The target is a nuclear transport factor 2 family protein from Rhodobacterales, possibly a single domain of it: MRDRVEEFLVRLSERFTEGDVDGIMDCLAMPTAVYFGADMIMLSTREEVAQLTAAYMGELEANGMTKGPLSLRELTVSEGGKITAVATARMADAEGTAVVLSRTKYFLREEDGCLKVELTEHSQVALEEDLIHAPLANLAI

The starting design is a minibinder of 69 residues: MSIKEVFKELLKKVQKGSMDAKEAKKIAEEAIKEHGKNFSPKVYLFLKHLFMSYLEVLLKIVEKKKKKQ

Here is the predicted structure of the unmutated complex.
């Protein structure tokens, strides 16, 4: 199960980076909920997924930011086959400096032998590495 | 000016002590609101969260560094 979930999340991350909206849609249980802080948005259409993907990737590019490799941190398979996974990726600037870890909790279900994302929770946390001595001029969004 | 450049200037001022974190967040939120006029409400809400949560991490790093001095 762990290898299957990790491969799925890595592939989803690649499709997101490539702007492969149809490939992203294949990974989603529509409508899908996106939680962040106390807020939630419901993505109900391909158009909404496409708009969010393009805007997010566009803002990363405009600010010189890249997401590093996905790392699967936690995996829980509950009674009844509910799957939760926590994954992280470093947020690095053009110089490779990273102070922020992008953290996503995925709520997955199995549908006809395929994994689907029904809900995500997004946050950003400080890296535990001590970057206090890094010049603030090199820090990026 | 990009959100990156806005944040960079705000963090310099907080590190120097000429601005506190609360004021920096207020200025950042206004800049993000102006920047976000080009996006749908759902997209704006998501991007605002991403930018503000990123700034929050950077401010904690700067505040922690100041307390060690």

The site spans target helices and strands. Its largely hydrophobic surface includes Phe36, Leu52, Tyr56, Met65 and Val100, alongside polar Asp39, Glu48, Glu59, Asn63 and Gln124. The binder meets it mainly through helix 3. All structures and outcomes here are computed predictions, untested by experiment.

Each variant is made from, and compared with, the working design, meaning the best so far. Replaced residues are always the binder's.

## Variant 1

Q: With tyrosine in place of Leu11, valine in place of Phe46 and tryptophan in place of Phe51, does the binder become less sticky?

A: Yes, it is predicted to be less sticky. The smaller Val46 no longer reaches target Val34 and His122. Trp51 adds contacts, but the binder shifts and loses its hydrogen bonds to target Gln124, which may outweigh that gain.

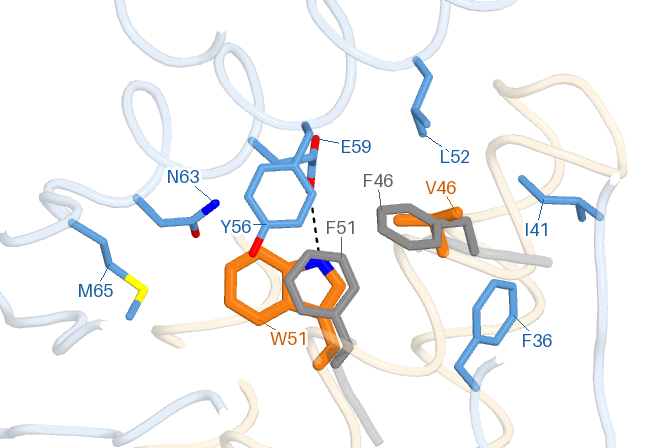
Valine in place of Phe46 and tryptophan in place of Phe51, old side chains gray and new orange, with target residues including Phe36, Tyr56 and Glu59 in blue. Only one of the repeated predictions is pictured each time, with dashes for its possible hydrogen bonds; the text goes by what most predictions agree on, which may be fewer bonds.

## Variant 2

Q: How do tyrosine in place of Phe7, glutamate in place of Ser40 and aspartate in place of Phe51 affect binding strength?

A: Predicted strength decreases sharply, and the binder cannot be placed reliably. Of the original residues, only Phe51 makes substantial contact, against target Glu59. An aspartate there might repel that acid.

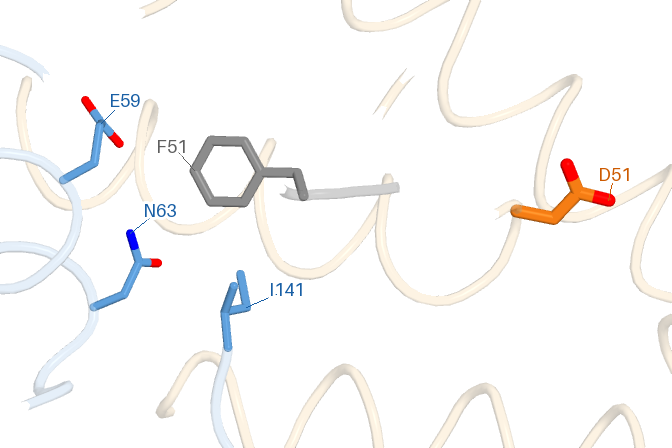
Aspartate in place of Phe51, overlaid on the earlier pose, near target Glu59 and Asn63.

## Variant 3

Q: In what direction, if any, do tyrosine in place of Leu45 and phenylalanine in place of Leu47 move binding?

A: Far downward, in the prediction. Leu45 originally rests against target Phe36 and Asp39, and Leu47 against target Ala55 and Glu59. Bulkier rings may crowd helix 3, though no dependable structure emerges to show it.

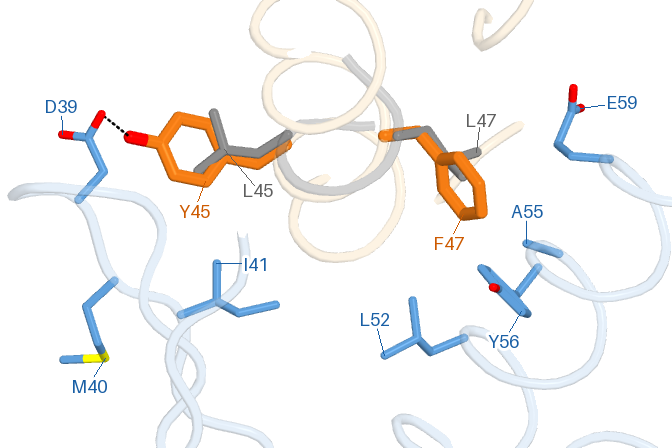
Tyrosine in place of Leu45 and phenylalanine in place of Leu47, with target Asp39, Ala55 and Glu59.

## Variant 4

Q: What is the expected effect of valine in place of Ile3, alanine in place of Leu11 and asparagine in place of Leu50?

A: They are expected to diminish binding greatly. The first two positions only graze the target. Asn50 hydrogen-bonds to target Gln124 but gives up leucine's packing against target Tyr56, suggesting that this spot prefers a hydrophobic side chain.

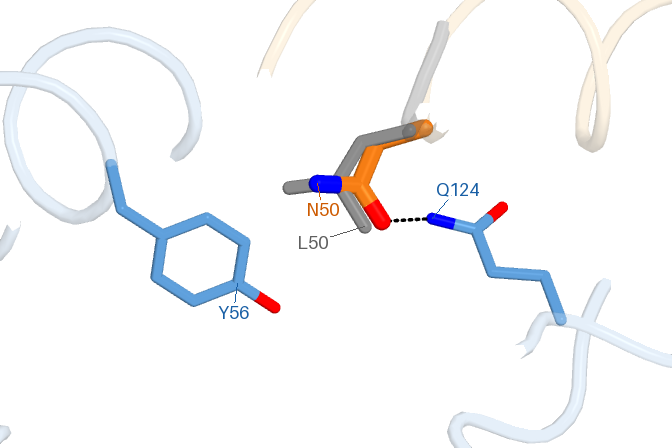
Asparagine in place of Leu50, with target Tyr56 and Gln124.

## Variant 5

Q: Is the binder less sticky with methionine in place of Lys8 and asparagine in place of Tyr54?

A: Yes, less sticky, as modelled. Tyr54 lies against target Met65, Val100 and Ile141 and hydrogen-bonds to the last one's backbone, whereas the short asparagine only skims the surface. Met8 gains target Leu136, apparently too little to compensate.

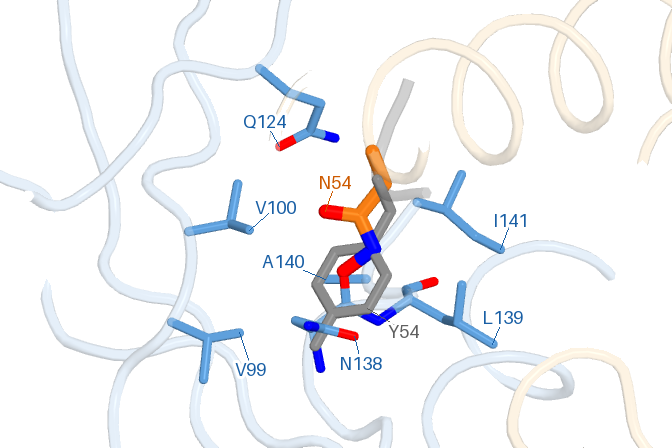
Asparagine in place of Tyr54, with target Val100, Gln124 and Ile141.

## Variant 6

Q: What impact do arginine in place of Leu45, asparagine in place of His49 and isoleucine in place of Tyr54 have?

A: Computed binding strength decreases greatly. The binder sits differently: positions 45 and 49 leave target Phe36 for Asn63, while Ile54 moves onto target Phe36 and Tyr56. This rearrangement obscures each replacement's part.

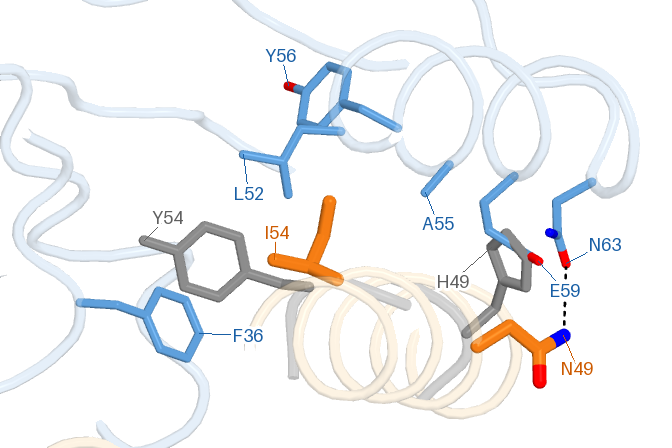
Isoleucine in place of Tyr54 and asparagine in place of His49, with the old binder overlaid on the new pose, near target Phe36, Tyr56 and Asn63.

## Variant 7

Q: Which way, if any, does binding move with asparagine in place of Lys8, leucine in place of His49 and phenylalanine in place of Lys68?

A: It is predicted to stay about level. Both lysines are marginal to the interface, and Leu49 preserves histidine's contact with target Phe36 despite a shifted pose. The starting design remains the working design.

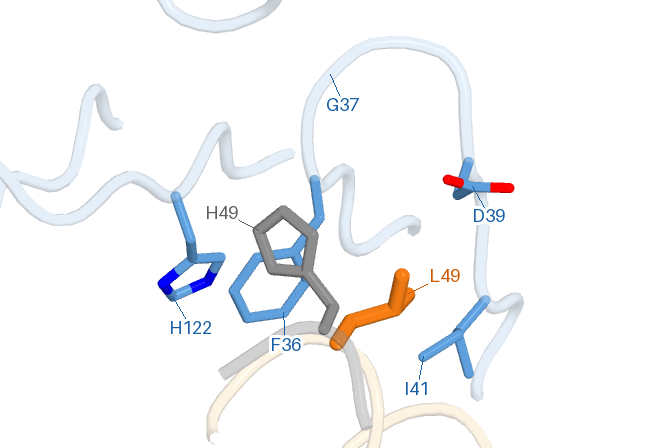
Leucine in place of His49, with target Phe36 and Asp39.

## Variant 8

Q: What effect is expected from asparagine in place of His49 and phenylalanine in place of Leu50?

A: They are expected to enhance binding greatly, and both enter the working design. Where Leu50 packs only against target Tyr56, Phe50 also reaches target Phe36, Leu60, Met65, Met91 and Gln124, apparently filling a hydrophobic pocket. Asn49 stays against target Phe36 and adds a hydrogen bond to target Asp39, so both replacements may contribute.

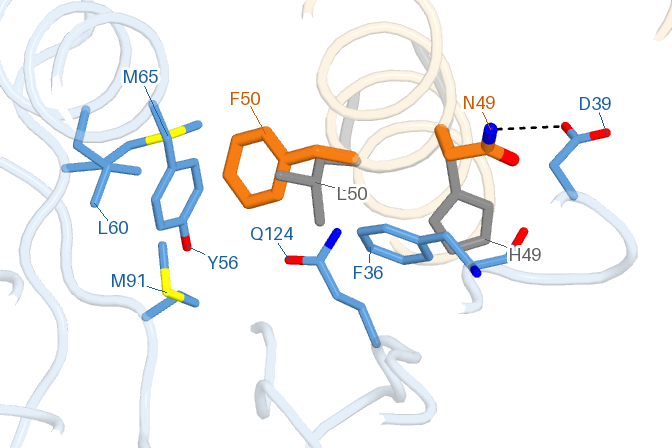
Phenylalanine in place of Leu50 and asparagine in place of His49, with target Phe36, Asp39, Tyr56 and Met91.

## Variant 9

Q: Do threonine in place of Ser2, leucine in place of Lys4 and valine in place of Ile61 make the binder less sticky?

A: No, it is predicted to become stickier, and all three are carried forward. Thr2 hydrogen-bonds to target Asn63, Leu4 adds packing against target Met65 and Asp93, and Val61 settles on target Leu136. The binder's Lys8 also gains salt bridges to target Asp93 and Glu95. A better anchored helix 1 may explain the gain.

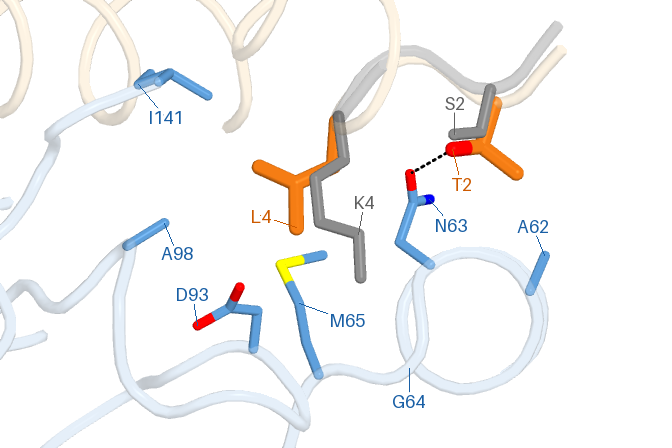
Leucine in place of Lys4 and threonine in place of Ser2, with target Asn63, Met65 and Asp93.

## Variant 10

Q: How does binding strength respond to arginine in place of Lys48 and isoleucine in place of Val62?

A: Predicted strength is essentially unaffected, and neither is kept. Both are conservative helix 3 replacements: position 48 makes no lasting contact, and position 62 loses only a faint touch on target Leu139.

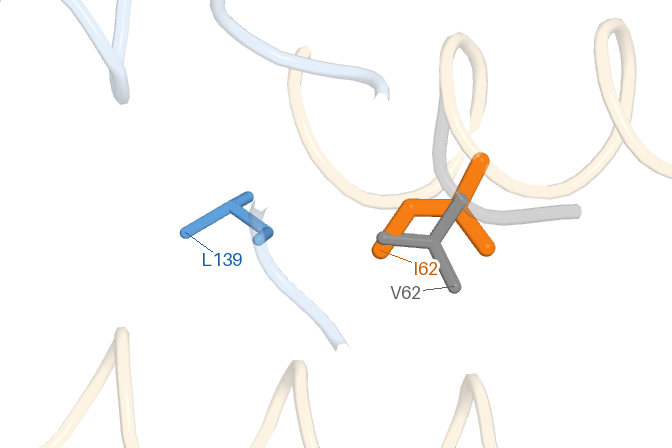
Isoleucine in place of Val62, with target Leu139.

## Variant 11

Q: In what direction, if any, do arginine in place of His35 and glutamine in place of Phe51 move binding?

A: Steeply downward, as computed. Arg35, in helix 2, loses histidine's hydrogen bond and packing with target Glu59. Gln51 bonds to that glutamate but lacks the ring's packing against it and target Asn63. Covering this patch may matter more than simply supplying a polar partner.

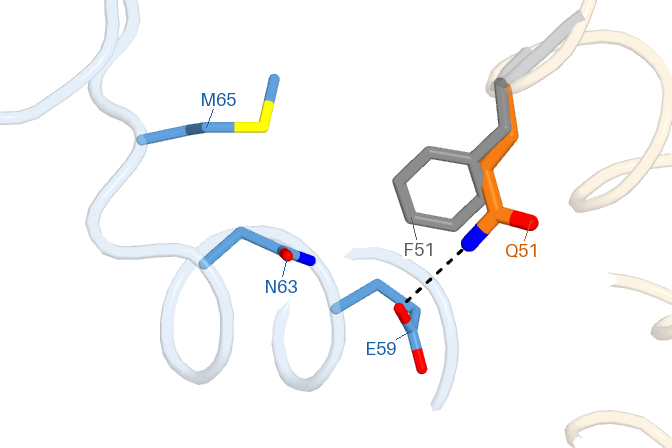
Glutamine in place of Phe51, with target Glu59 and Asn63.

## Variant 12

Q: What should we expect from proline in place of Lys42 and isoleucine in place of Tyr54?

A: They are expected to diminish binding. Proline forfeits the salt bridge to target Glu48 and the hydrogen bond to target Met42's backbone. Ile54 retains target Val100 and Gln124 but loses tyrosine's bonds to the backbone of target Met91 and Ala98. Either loss could be responsible.

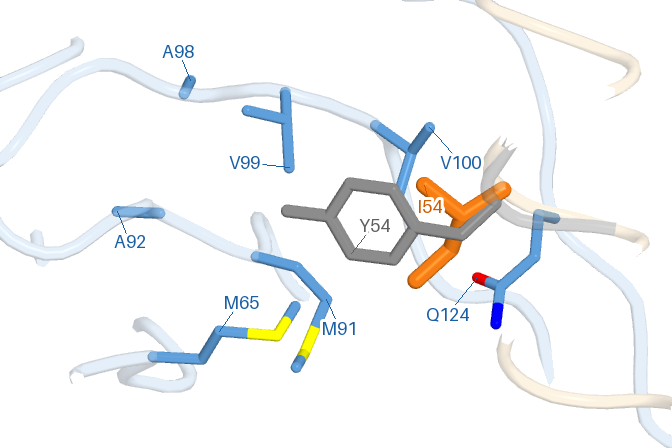
Isoleucine in place of Tyr54, with target Met91, Ala98 and Val100.

## Variant 13

Q: With glutamate in place of Lys22, arginine in place of Lys48 and alanine in place of Val57, is the binder less sticky?

A: No, it is modelled as about equally sticky, and the working design stands. Positions 22 and 48 hardly engage the target. Ala57 keeps valine's target partners, Val100, Gln124, Val125 and Ala126, so a small side chain seems sufficient.

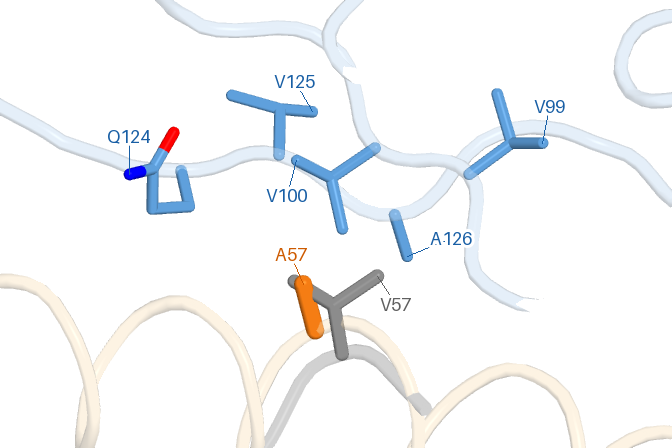
Alanine in place of Val57, with target Val100, Val125 and Ala126.

## Variant 14

Q: What is the impact of lysine in place of Phe39 and arginine in place of Phe50?

A: Predicted binding strength decreases greatly. Lys39, in a loop, loses the contact with target Ala55. Arg50 hydrogen-bonds to target Tyr56 and Ser102 but leaves target Leu60, Met65 and Met91. Putting a positive charge in this pocket, close to target Lys67, is probably costly.

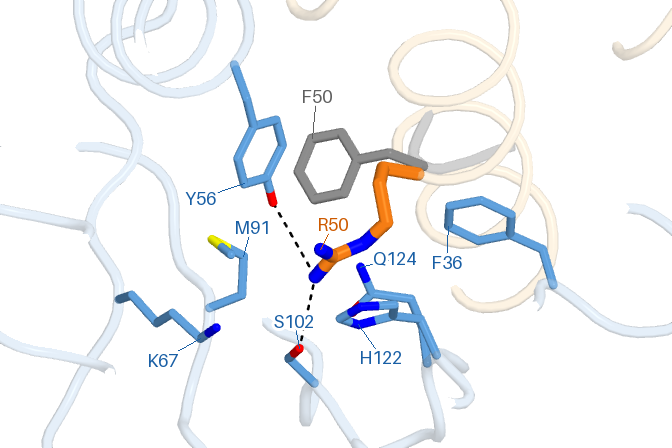
Arginine in place of Phe50, with target Tyr56, Lys67 and Ser102.

## Variant 15

Q: Which way, if any, do glutamine in place of Leu4 and valine in place of Lys42 move binding?

A: Downward, by prediction. Gln4 loses contact with target Asp93. Val42 still meets target Ile41 but cannot reproduce lysine's bonds to target Glu48 and Met42, again hinting that the long, charged side chain is useful.

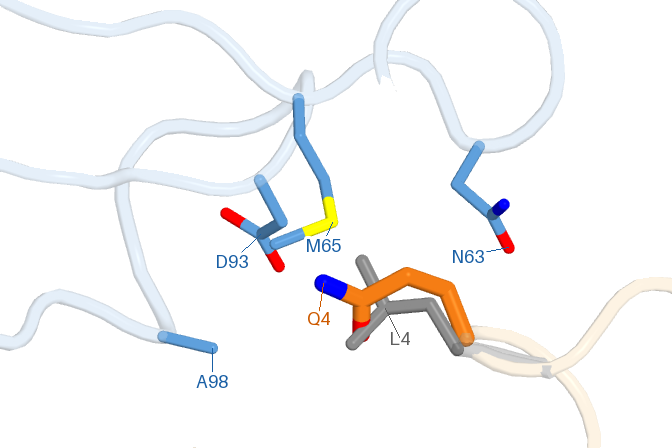
Glutamine in place of Leu4, with target Asn63, Met65 and Asp93.

## Variant 16

Q: What is the expected effect of methionine in place of Phe51, proline in place of Ser53 and lysine in place of Val62?

A: They are expected to diminish binding severely, leaving no trustworthy pose. Ser53 originally hydrogen-bonds to target Gln124; proline lacks its hydroxyl and may distort helix 3. Removing the Phe51 ring from target Glu59 and Asn63 could also hurt.

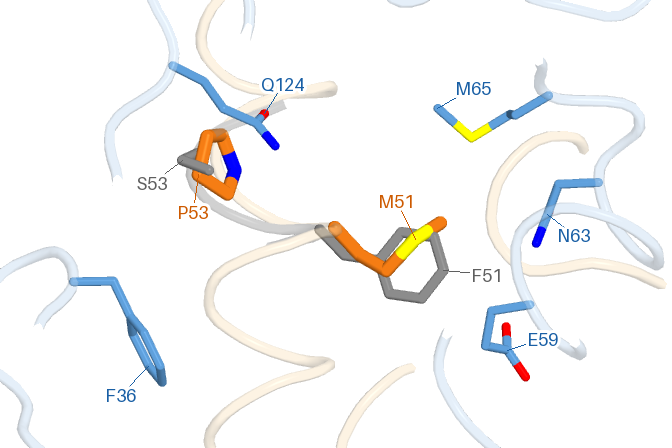
Methionine in place of Phe51 and proline in place of Ser53, with target Glu59, Asn63 and Gln124.

## Variant 17

Q: Does the binder become less sticky with phenylalanine in place of Tyr54, phenylalanine in place of Val57 and leucine in place of Val61?

A: Yes, it is predicted to be far less sticky. Without a hydroxyl, Phe54 loses the bonds to the backbone of target Met91 and Ala98. Both new rings lose contact with target Gln124, while Leu61 keeps target Leu136. Some other variants lacking Tyr54 suffer less, so bulk at position 57 may add to the damage.

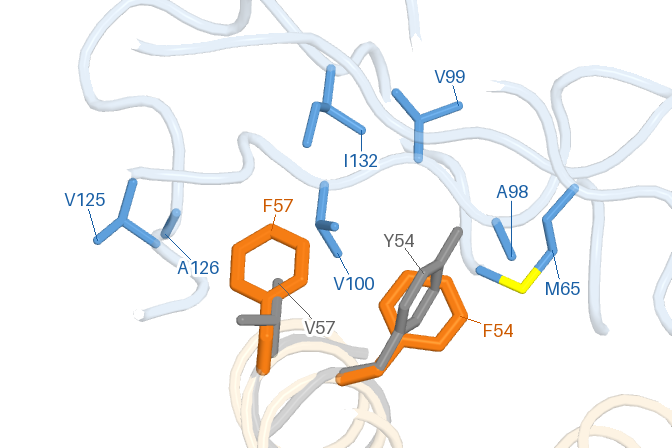
Phenylalanine in place of both Tyr54 and Val57, with target Met65, Ala98 and Val100.

## Variant 18

Q: How do methionine in place of Lys8 and tyrosine in place of Phe50 affect binding strength?

A: Modelled strength decreases. Met8 cannot form the salt bridges to target Asp93 and Glu95. Tyr50 retains most pocket contacts, but both it and the binder's Tyr54 lose target Met91, perhaps because the added hydroxyl fits poorly.

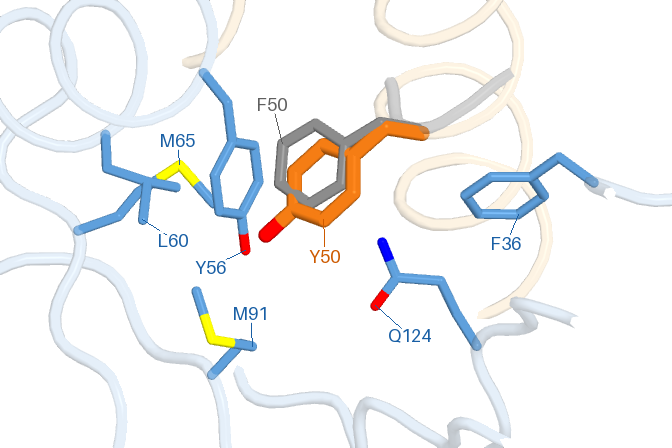
Tyrosine in place of Phe50, with target Tyr56, Met65 and Met91.

## Variant 19

Q: Where, if anywhere, does binding move with serine in place of Leu4, tryptophan in place of Lys12 and phenylalanine in place of Lys65?

A: Predicted binding stays roughly put, and none is kept. Ser4 trades packing against target Met65 and Asp93 for another hydrogen bond to target Asn63. Trp12 keeps target Ile141 and Phe65 gains target Leu136, so gains and losses may cancel.

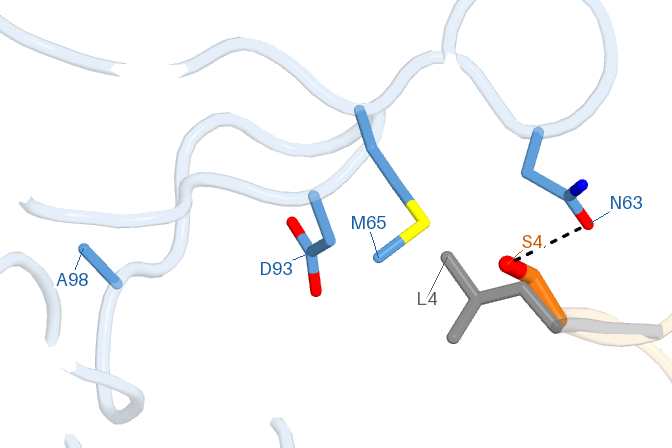
Serine in place of Leu4, with target Asn63, Met65 and Asp93.

## The final design

The best design is variant 9, which includes the replacements of variant 8 and is predicted, with a confidently modelled interface, to bind far better than the start: MTILEVFKELLKKVQKGSMDAKEAKKIAEEAIKEHGKNFSPKVYLFLKNFFMSYLEVLLKVVEKKKKKQ

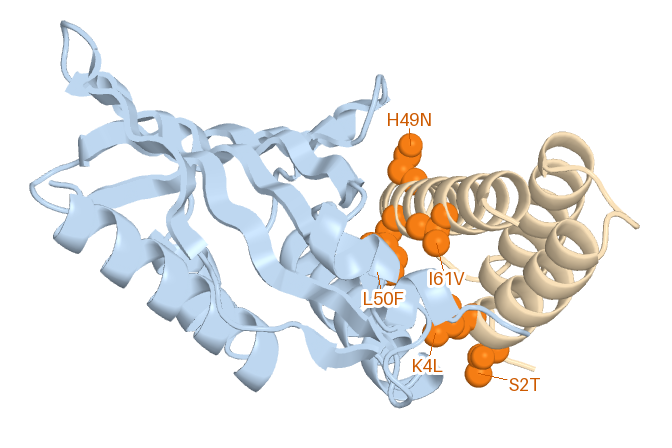
The whole final complex, target pale blue and binder pale orange, with side chains that differ from the start as orange spheres.

## What this target wants

Because every variant combines replacements, preferences at single positions are inferences. The predictions favor an aromatic face on binder helix 3: Phe46 against target Phe36, Leu52 and Tyr56; Phe50 in the pocket lined by target Leu60, Met65 and Met91; Phe51 over target Glu59; and Tyr54, which both packs and hydrogen-bonds to the target's backbone.

Around that core they favor matched polar partners, pairing binder Lys42 with target Glu48, binder Asn49 with target Asp39, binder Ser53 with target Gln124 and binder His35 with target Glu59. The binder's first residues hold target Asn63, and its Lys8 reaches target Asp93 and Glu95. Binder positions 4 and 48 allow some variety, and position 57 suits valine or alanine.

The predictions disfavor polar or charged groups at binder position 50, smaller side chains in place of the core aromatics, loss of the Tyr54 hydroxyl or the Lys42 charge, proline within helix 3, and possibly large rings at positions 45, 47 and 57.